The target is an antibiotic biosynthesis monooxygenase from Alphaproteobacteria, or possibly one domain of it. The binding site spans a helical stretch, the loop that follows it and the neighbouring strands.

Target sequence: MKKVTNLAFIRAQAGRSAELGERLRRLAARSRREPGCRSYDLHRADDDADLWMLYETWHSAADRQAHYASAHLRAFIAEAPFLVEGPLDLRGFTPSLPLDRVRGRRLLSGLAARH

Starting binder, an 83-residue minibinder: MLSEEEIEEIKEEIFKIVKKNLRDIFLALRRYLSSDEWRDLLYEVMEKMFKRFAEEYGLSDELLEKLMKEFEEEIWKEIEEEE

The predicted pose of the binder on its target:
């Protein structure tokens, strides 16, 4: 199964950034405990105190989908209209295979284990 | 006590805001949720928003329930049809 990545960009309503950050920290902590979660990292924009970003990686698309059915994500989404400004910007990605990571080509010069 | 005109103005504002938020959530998450899952989620969000507005505008429980039912019957269908 192919691992998948999500980026979520989330803007706080005016005056709500600290509260949004706390809710996002709780969401991240619970999401990291999901069996399918590889990483779930919360970031804040360097140049915008109201802009938050989640960087998520999952073992599979099915595991990512299970996350969107979870109670902890659902609880966050139910609070979003009171904390978040505008729509969620949610983008999914699949890893692009680097040339030096082709397992069937271990004979390539300079190949290193990069996983 | 709110006049009929005031109630209609409040209803139009609430419906606009709730519809926008439900649509934004649906569009962001539609590819990850089954129809039962997103309907349950959107209903929960709708309920919370209407309760918040009822508190903000001082709406009675009776009016709140009436507006929520009207929203379900008139607007909910539009969100589903945007698939």
């Amino acid at each position: 199964m192919k691992k998948v990545t999500n980026l979520a960009f989330i803007r706080a309503q005016a005056g709500r950034s600290a509260e949004l950050g706390e809710r996002l920290r709780r969401l991240a902590a619970r999401s990291r405990r999901e069996p399918g979660c590889r990483s779930y990292d919360l970031h804040r924009a360097d140049d915008d105190a109201d802009l938050w970003m989640l960087y998520e990686t999952w073992h599979s698309a099915a595991d990512r989908q299970a996350h969107y059915a979870s109670a902890h994500l659902r609880a966050f989404i139910a609070e979003a209209p009171f904390l978040v400004e505008g729509p969620l910007d949610l983008r999914g990605f699949t890893p692009s295979l680097p040339l030096d990571r082709v397992r069937g080509r271990r004979l390539l010069s300079g190949l290193a284990a990069r996983h | 006590m709110l006049s009929e005109e005031e109630i209609e103005e409040i209803k139009e504002e609430i419906f606009k805001i709730v519809k926008k938020n439900l649509r934004d959530i649906f569009l962001a998450l539609r590819r990850y949720l089954s129809s039962d899952e997103w309907r349950d989620l959107l209903y929960e969000v709708m309920e919370k928003m209407f309760k918040r507005f009822a508190e903000e505008y001082g709406l009675s429980d009776e009016l709140l329930e009436k507006l929520m039912k009207e929203f379900e019957e008139e607007i909910w269908k539009e969100i589903e049809e945007e698939e």

The structures were computed rather than measured, as was every verdict on whether a swap strengthened, weakened or maintained binding.

At the start, the binder's two helices lay against the target's Tyr68, Ile77, Pro81 and Phe82, and binder Glu44 formed a salt bridge with target Arg74. Each step made swaps in the current lead, initially this starting binder, and was compared with it.

## Step 1: Positions 34 and 48

S34T+K48L was predicted to bind more weakly and was set aside. Lys48, in the binder's second helix, had rested against the target's Ala78 and Phe82, whereas the shorter leucine reached only Ala78. Thr34, in the connecting loop, added just a glancing contact with target Gln65.

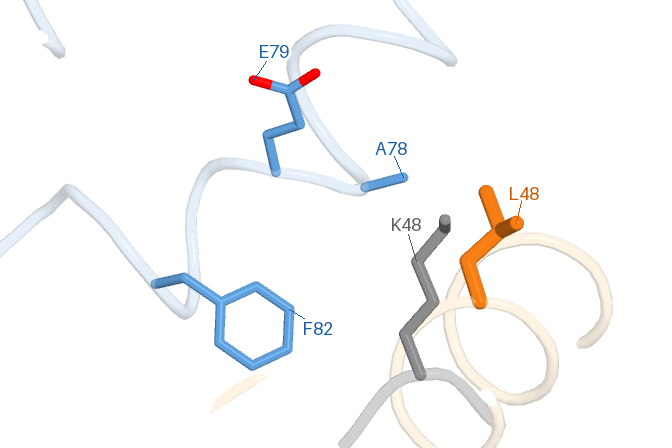
K48L near target Ala78, Glu79 and Phe82, with the old side chain gray, the new one orange and target residues blue. In every panel, a dashed line is a polar contact in that particular model; some don't hold up in repeat predictions, and the text doesn't count them.

## Step 2: Two glutamates

Predicted affinity fell with E37Q+E44D. Aspartate keeps glutamate's charge but is one carbon shorter, and here Asp44 lost both the salt bridge to target Arg74 and the contact with Ala78, a plausible cost. Gln37, like the glutamate before it, only skimmed the target.

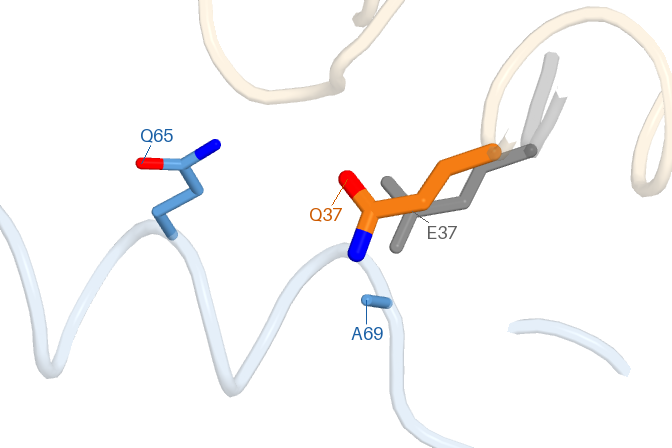
E37Q beside target Gln65 and Ala69.

## Step 3: Along the second helix

L41S+R52I underperformed in silico. Leu41 had covered the target's Arg74 and Ile77, while the small, polar serine merely grazed Arg74. Ile52 still met target Phe82, as arginine had. Either swap could have been responsible.

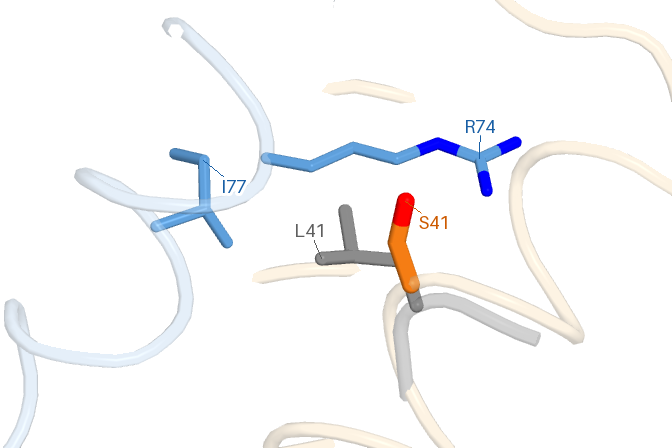
L41S near target Arg74 and Ile77.

## Step 4: Positions 52 and 53

With R52I+F53L, the binder was predicted to bind more weakly. Ile52 again stayed against target Phe82, and position 53 had no stable contact before or after. Binder Val45 picked up target Ala78 while Lys48 let go of Phe82, an exchange that did not clearly explain the decline.

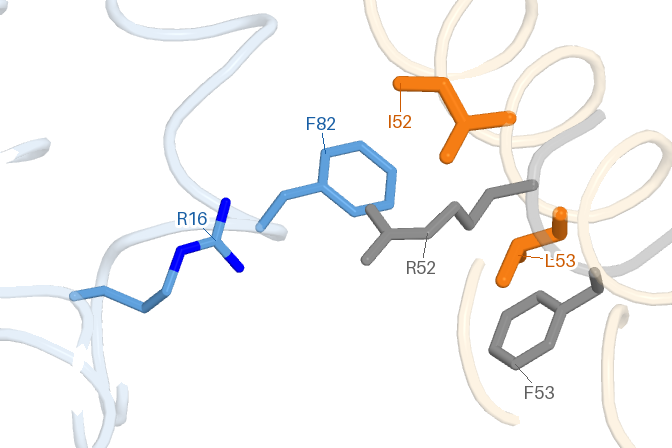
R52I+F53L with target Arg16 and Phe82.

## Step 5: Two glutamines

A28Q+E37Q lowered predicted affinity. Ala28, in the first helix, had scarcely reached the target's Leu88 and Leu90. Glutamine leaned on Leu90 but made no hydrogen bond, so its amide may have been poorly satisfied. Gln37 remained peripheral, and binder Lys48 lost target Phe82.

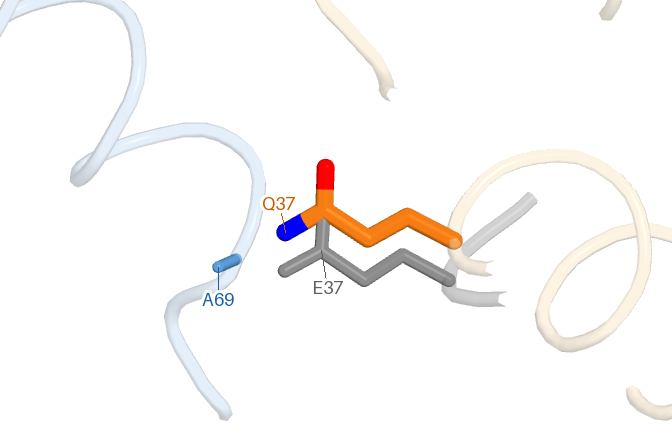
E37Q beside target Ala69.

## Step 6: Two leucines

N21L+A28L underperformed by a wide margin in silico. Leu21 kept asparagine's contact with target Pro81, and Leu28 reached Leu90. Despite some gains elsewhere, binder Leu29 and Leu41 both came away from target Ile77, suggesting that the added bulk shifted how the helices sat.

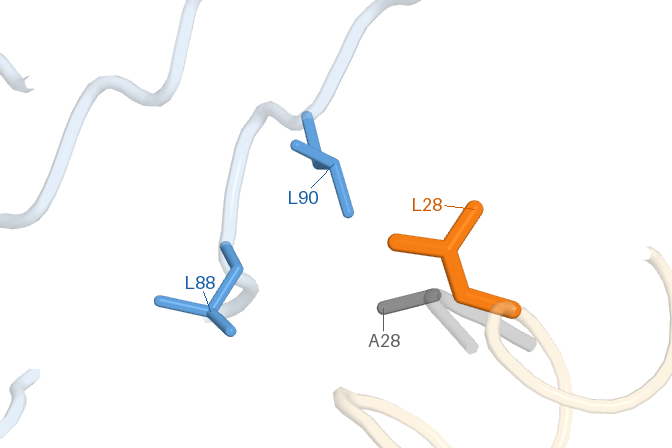
A28L near target Leu88 and Leu90.

## Step 7: Positions 24, 26 and 44

D24Q+F26Y+E44D left predicted affinity about the same, and the current lead stayed. Gln24 lay against target Pro87 as aspartate had, and position 26 remained out of steady contact. Asp44 again missed the salt bridge to target Arg74, so that bond was evidently dispensable in this combination.

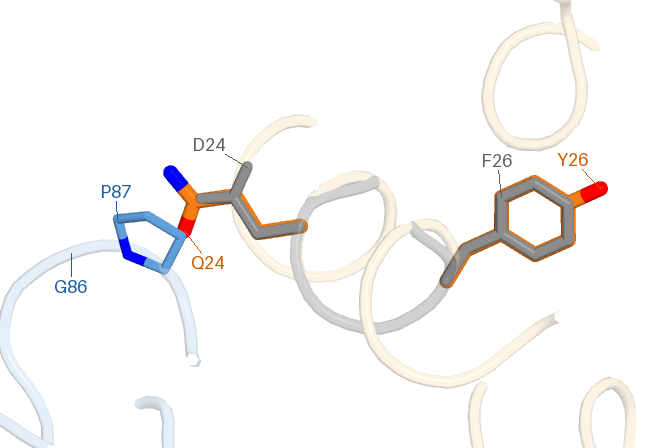
D24Q+F26Y with target Gly86 and Pro87.

## Step 8: Positions 32 and 48

Predicted affinity fell sharply with Y32K+K48Y. Tyr32 had nestled against the target's Arg64 and Tyr68. Lysine kept Tyr68, reached Leu90 and hydrogen-bonded to Gln65 through its backbone, but lost Arg64. Tyr48 added target Glu79 to lysine's contacts. Replacing a broad ring with a positive charge near an arginine may have outweighed these gains.

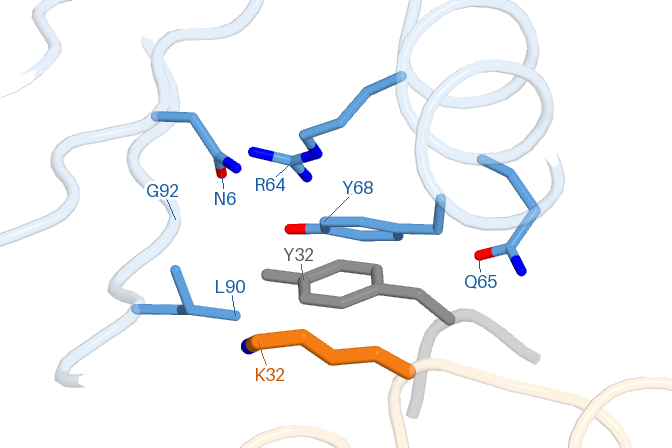
Y32K among target Asn6, Arg64, Gln65, Tyr68, Leu90 and Gly92.

## Step 9: Positions 28, 41 and 52

A28Q+L41S+R52I was predicted to bind much more weakly. Gln28 now hydrogen-bonded to the target backbone at Leu88 and Leu90, Ser41 traded leucine's nonpolar contacts for a hydrogen bond to Arg74, and Ile52 retained Phe82. These favorable-looking contacts did not account for the result.

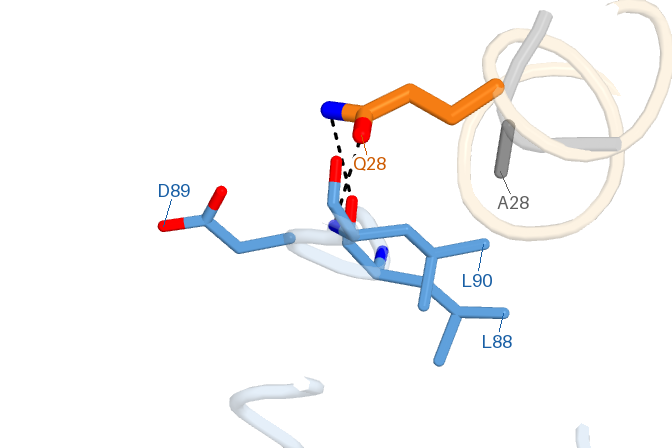
A28Q beside target Leu88, Asp89 and Leu90.

## Step 10: Positions 32 and 49

A large fall in predicted affinity followed Y32F+M49K. Phe32, lacking only tyrosine's hydroxyl, kept the target's Arg64 and Tyr68 and added Leu90 and Gln65. Lys49 occupied methionine's place against target Pro81 and Phe82. A charge on that nonpolar patch was a likely penalty, though the swaps were not tested separately.

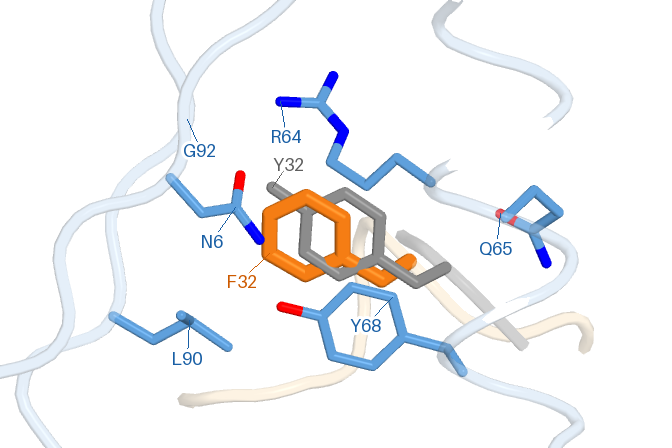
Y32F among target Asn6, Arg64, Gln65, Tyr68, Leu90 and Gly92.

## Step 11: Positions 48 and 49

K48W+M49V strongly underperformed in silico. For all its size, Trp48 touched target Ala78 but lost Phe82. Val49 still met Pro81 and Phe82, while binder Leu29 left target Ile77. A bulky ring beside a short, branched residue may have fitted this surface less well than two flexible chains.

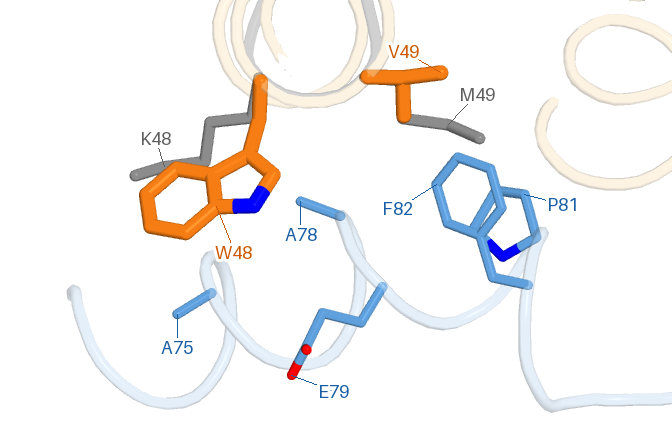
K48W+M49V near target Ala78, Pro81 and Phe82, with the old binder laid onto the new pose.

## Step 12: Positions 28 and 41

A28Q+L41S outperformed the starting binder in silico and became the current lead. Gln28 hydrogen-bonded to the target backbone at Leu88 and Leu90, a natural job for an amide at a strand's edge. Ser41 gave up Ile77 but stayed against Arg74. Elsewhere, binder Tyr32 gained a hydrogen bond to target Asn6, Ile25 reached Leu88 and Leu33 reached Ala69.

Gln28 had made its bonds only alongside Ser41, so the smaller residue may have let the binder settle differently. Step 9 differed only by R52I, which marked that swap as costly in this setting.

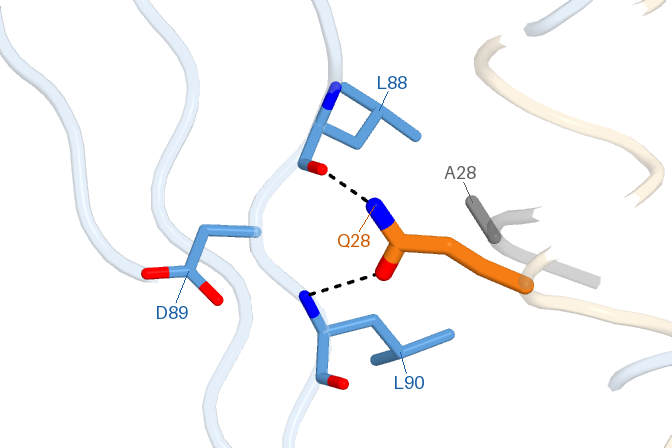
A28Q beside target Leu88, Asp89 and Leu90.

## Step 13: Positions 33 and 52

Against the new lead, L33V+R52M was predicted to bind far more weakly. The shorter Val33 held target Tyr68 but lost Ala69, while Met52 kept Phe82. Binder Tyr32 also lost its bond to target Asn6, and Ile25 left Leu88, so several recent gains were undone.

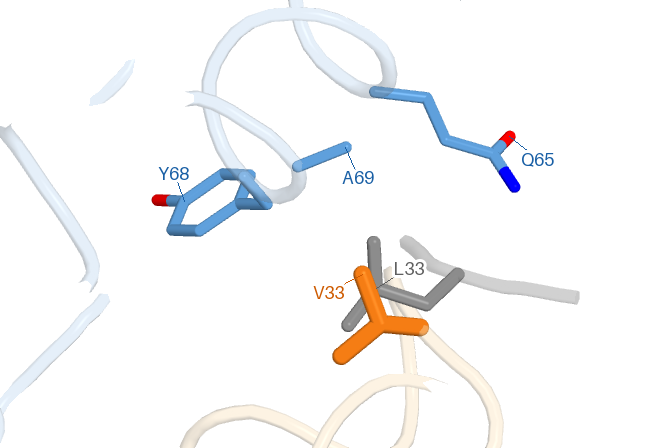
L33V near target Gln65, Tyr68 and Ala69.

## Step 14: Positions 37 and 56

Predicted affinity rose with E37Q+E56R, and both swaps were carried forward. Gln37 preserved the hydrogen bond to target Gln65 that Glu37 had made in the current lead, and rested against that residue instead of Ala69. Glu56 had lacked a stable contact, but arginine reached target Phe82. Covering that ring may have helped, despite the nearby positive charge of target Arg16.

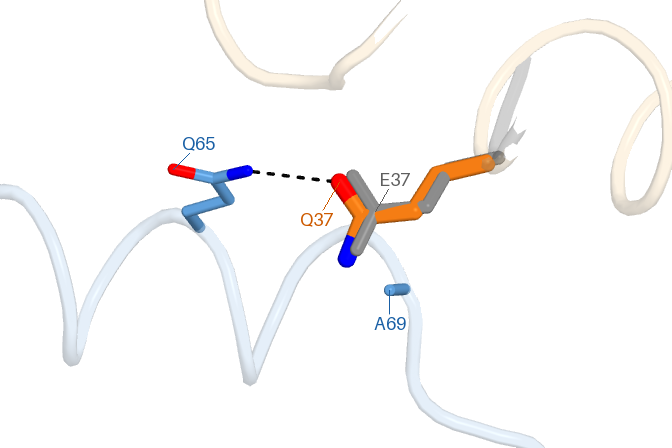
E37Q beside target Gln65 and Ala69.

## Step 15: Positions 33 and 44

L33S+E44V fell far below the current lead in predicted affinity. Serine only brushed the target's Gln65 and Tyr68, where leucine had covered Tyr68 and Ala69. Val44 touched target Arg74 but could not form a salt bridge, and binder Gln37 lost its bond to Gln65. Nonpolar and polar contacts were thus lost together.

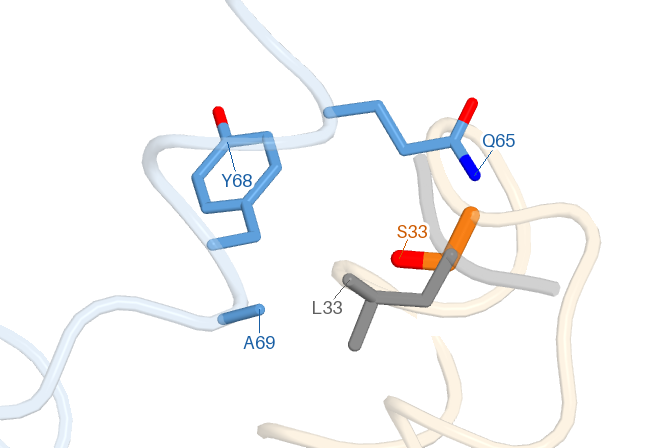
L33S near target Gln65, Tyr68 and Ala69.

## Step 16: Positions 26, 33 and 56

F26Y+L33F+R56N underperformed badly in silico. Phe33 kept target Tyr68 but lost Ala69, Asn56 no longer reached Phe82, and Tyr26 dropped a faint contact with Ile77. Smaller and larger replacements for Leu33 had now all lost Ala69, suggesting that leucine's shape mattered, although other swaps accompanied each.

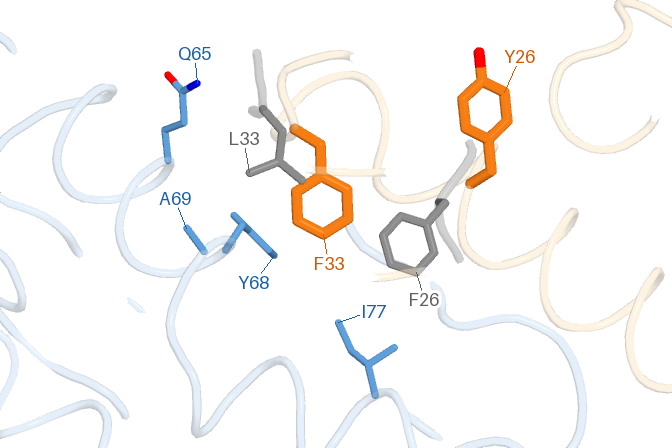
L33F+F26Y with target Gln65, Tyr68, Ala69 and Ile77.

## Step 17: Positions 21, 44 and 48

N21F+E44D+K48L was predicted to bind more tightly and became the current lead. Asn21 had touched only target Pro81, whereas phenylalanine spread across Ala80, Pro81 and Val84, a nonpolar patch well suited to a ring. This time Asp44 kept the salt bridge to target Arg74, and Leu48 matched lysine's remaining contact with Ala78. Phe21 was the likeliest contributor, though it was never tested alone.

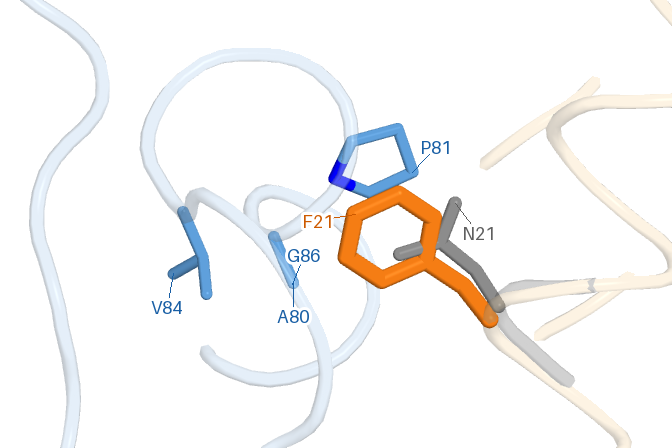
N21F near target Ala80, Pro81, Val84 and Gly86.

## Step 18: Positions 24 and 26

Predicted affinity held roughly steady with D24Q+F26Y, and neither swap was kept. Gln24 replaced aspartate against target Pro87, and Tyr26 gained a contact with Ile77 to no evident benefit. As in step 7, these conservative changes appeared to be tolerated.

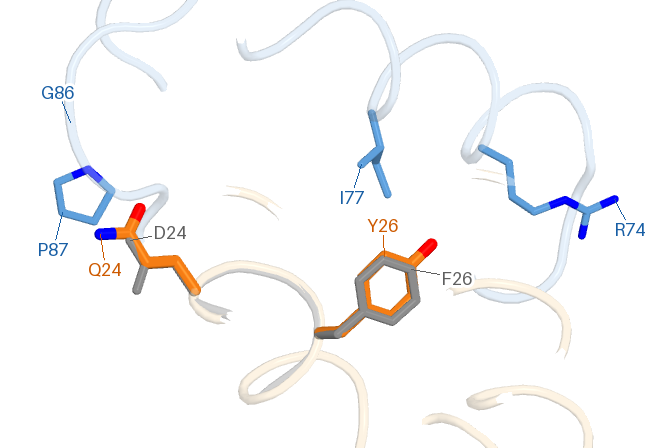
D24Q+F26Y with target Arg74, Ile77, Gly86 and Pro87.

## Step 19: Two isoleucines

I14D+I25T underperformed in silico and was not adopted. Thr25 still met the target's Ile77 and Leu88, but offered them less nonpolar surface. Position 14 had no stable target contact either way, though aspartate may have unsettled the binder's own helix. Binder Ile17 and Phe53 both lost target Pro81.

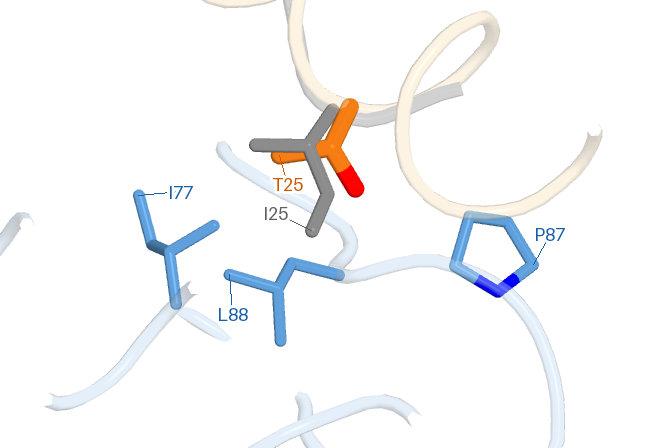
I25T near target Ile77, Pro87 and Leu88.

## What the predictions favor

The best design came from step 17 and carried N21F+A28Q+E37Q+L41S+E44D+K48L+E56R. It was predicted to bind far more tightly than the start, with a confidently modelled interface.

Final binder: MLSEEEIEEIKEEIFKIVKKFLRDIFLQLRRYLSSDQWRDSLYDVMELMFKRFAERYGLSDELLEKLMKEFEEEIWKEIEEEE

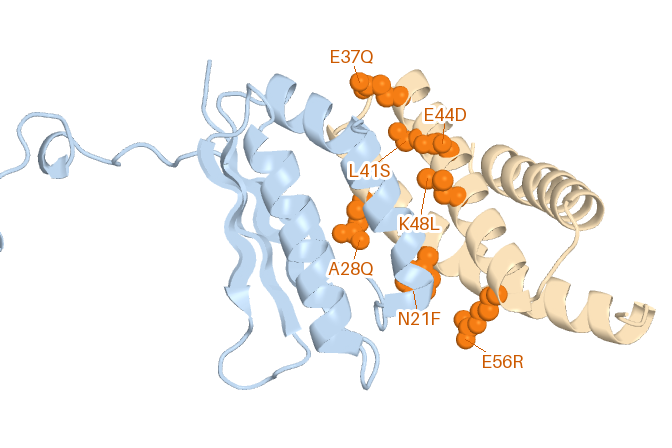
The final complex, with the target pale blue, the binder pale orange and side chains that differ from the start as orange spheres.

The predictions favored nonpolar cover for the target's stretch from Ile77 to Leu88, supplied by an aromatic ring at binder position 21 along with Ile25, Val45, Met49 and Phe53. Long arginines at 52 and 56 lay against target Phe82. Around target Tyr68, the preferred binder residues were Leu29, Tyr32 and Leu33, with Tyr32 also hydrogen-bonding to the target's Asn6 and Gly92.

Polar groups were favored where they found partners: glutamine at 28, paired with a small serine at 41, for the target's Leu88 and Leu90 backbone; glutamine at 37 for Gln65; and an acid at 44 for Arg74.

The clearest swap to avoid was isoleucine at 52. On less direct evidence, the predictions also argued against replacing Tyr32 or Leu33, a charged or short residue at 49, a large ring at 48 and a polar residue at 25. Several retained swaps had earlier appeared in designs predicted to bind more weakly, so each preference is best read together with the rest of the interface.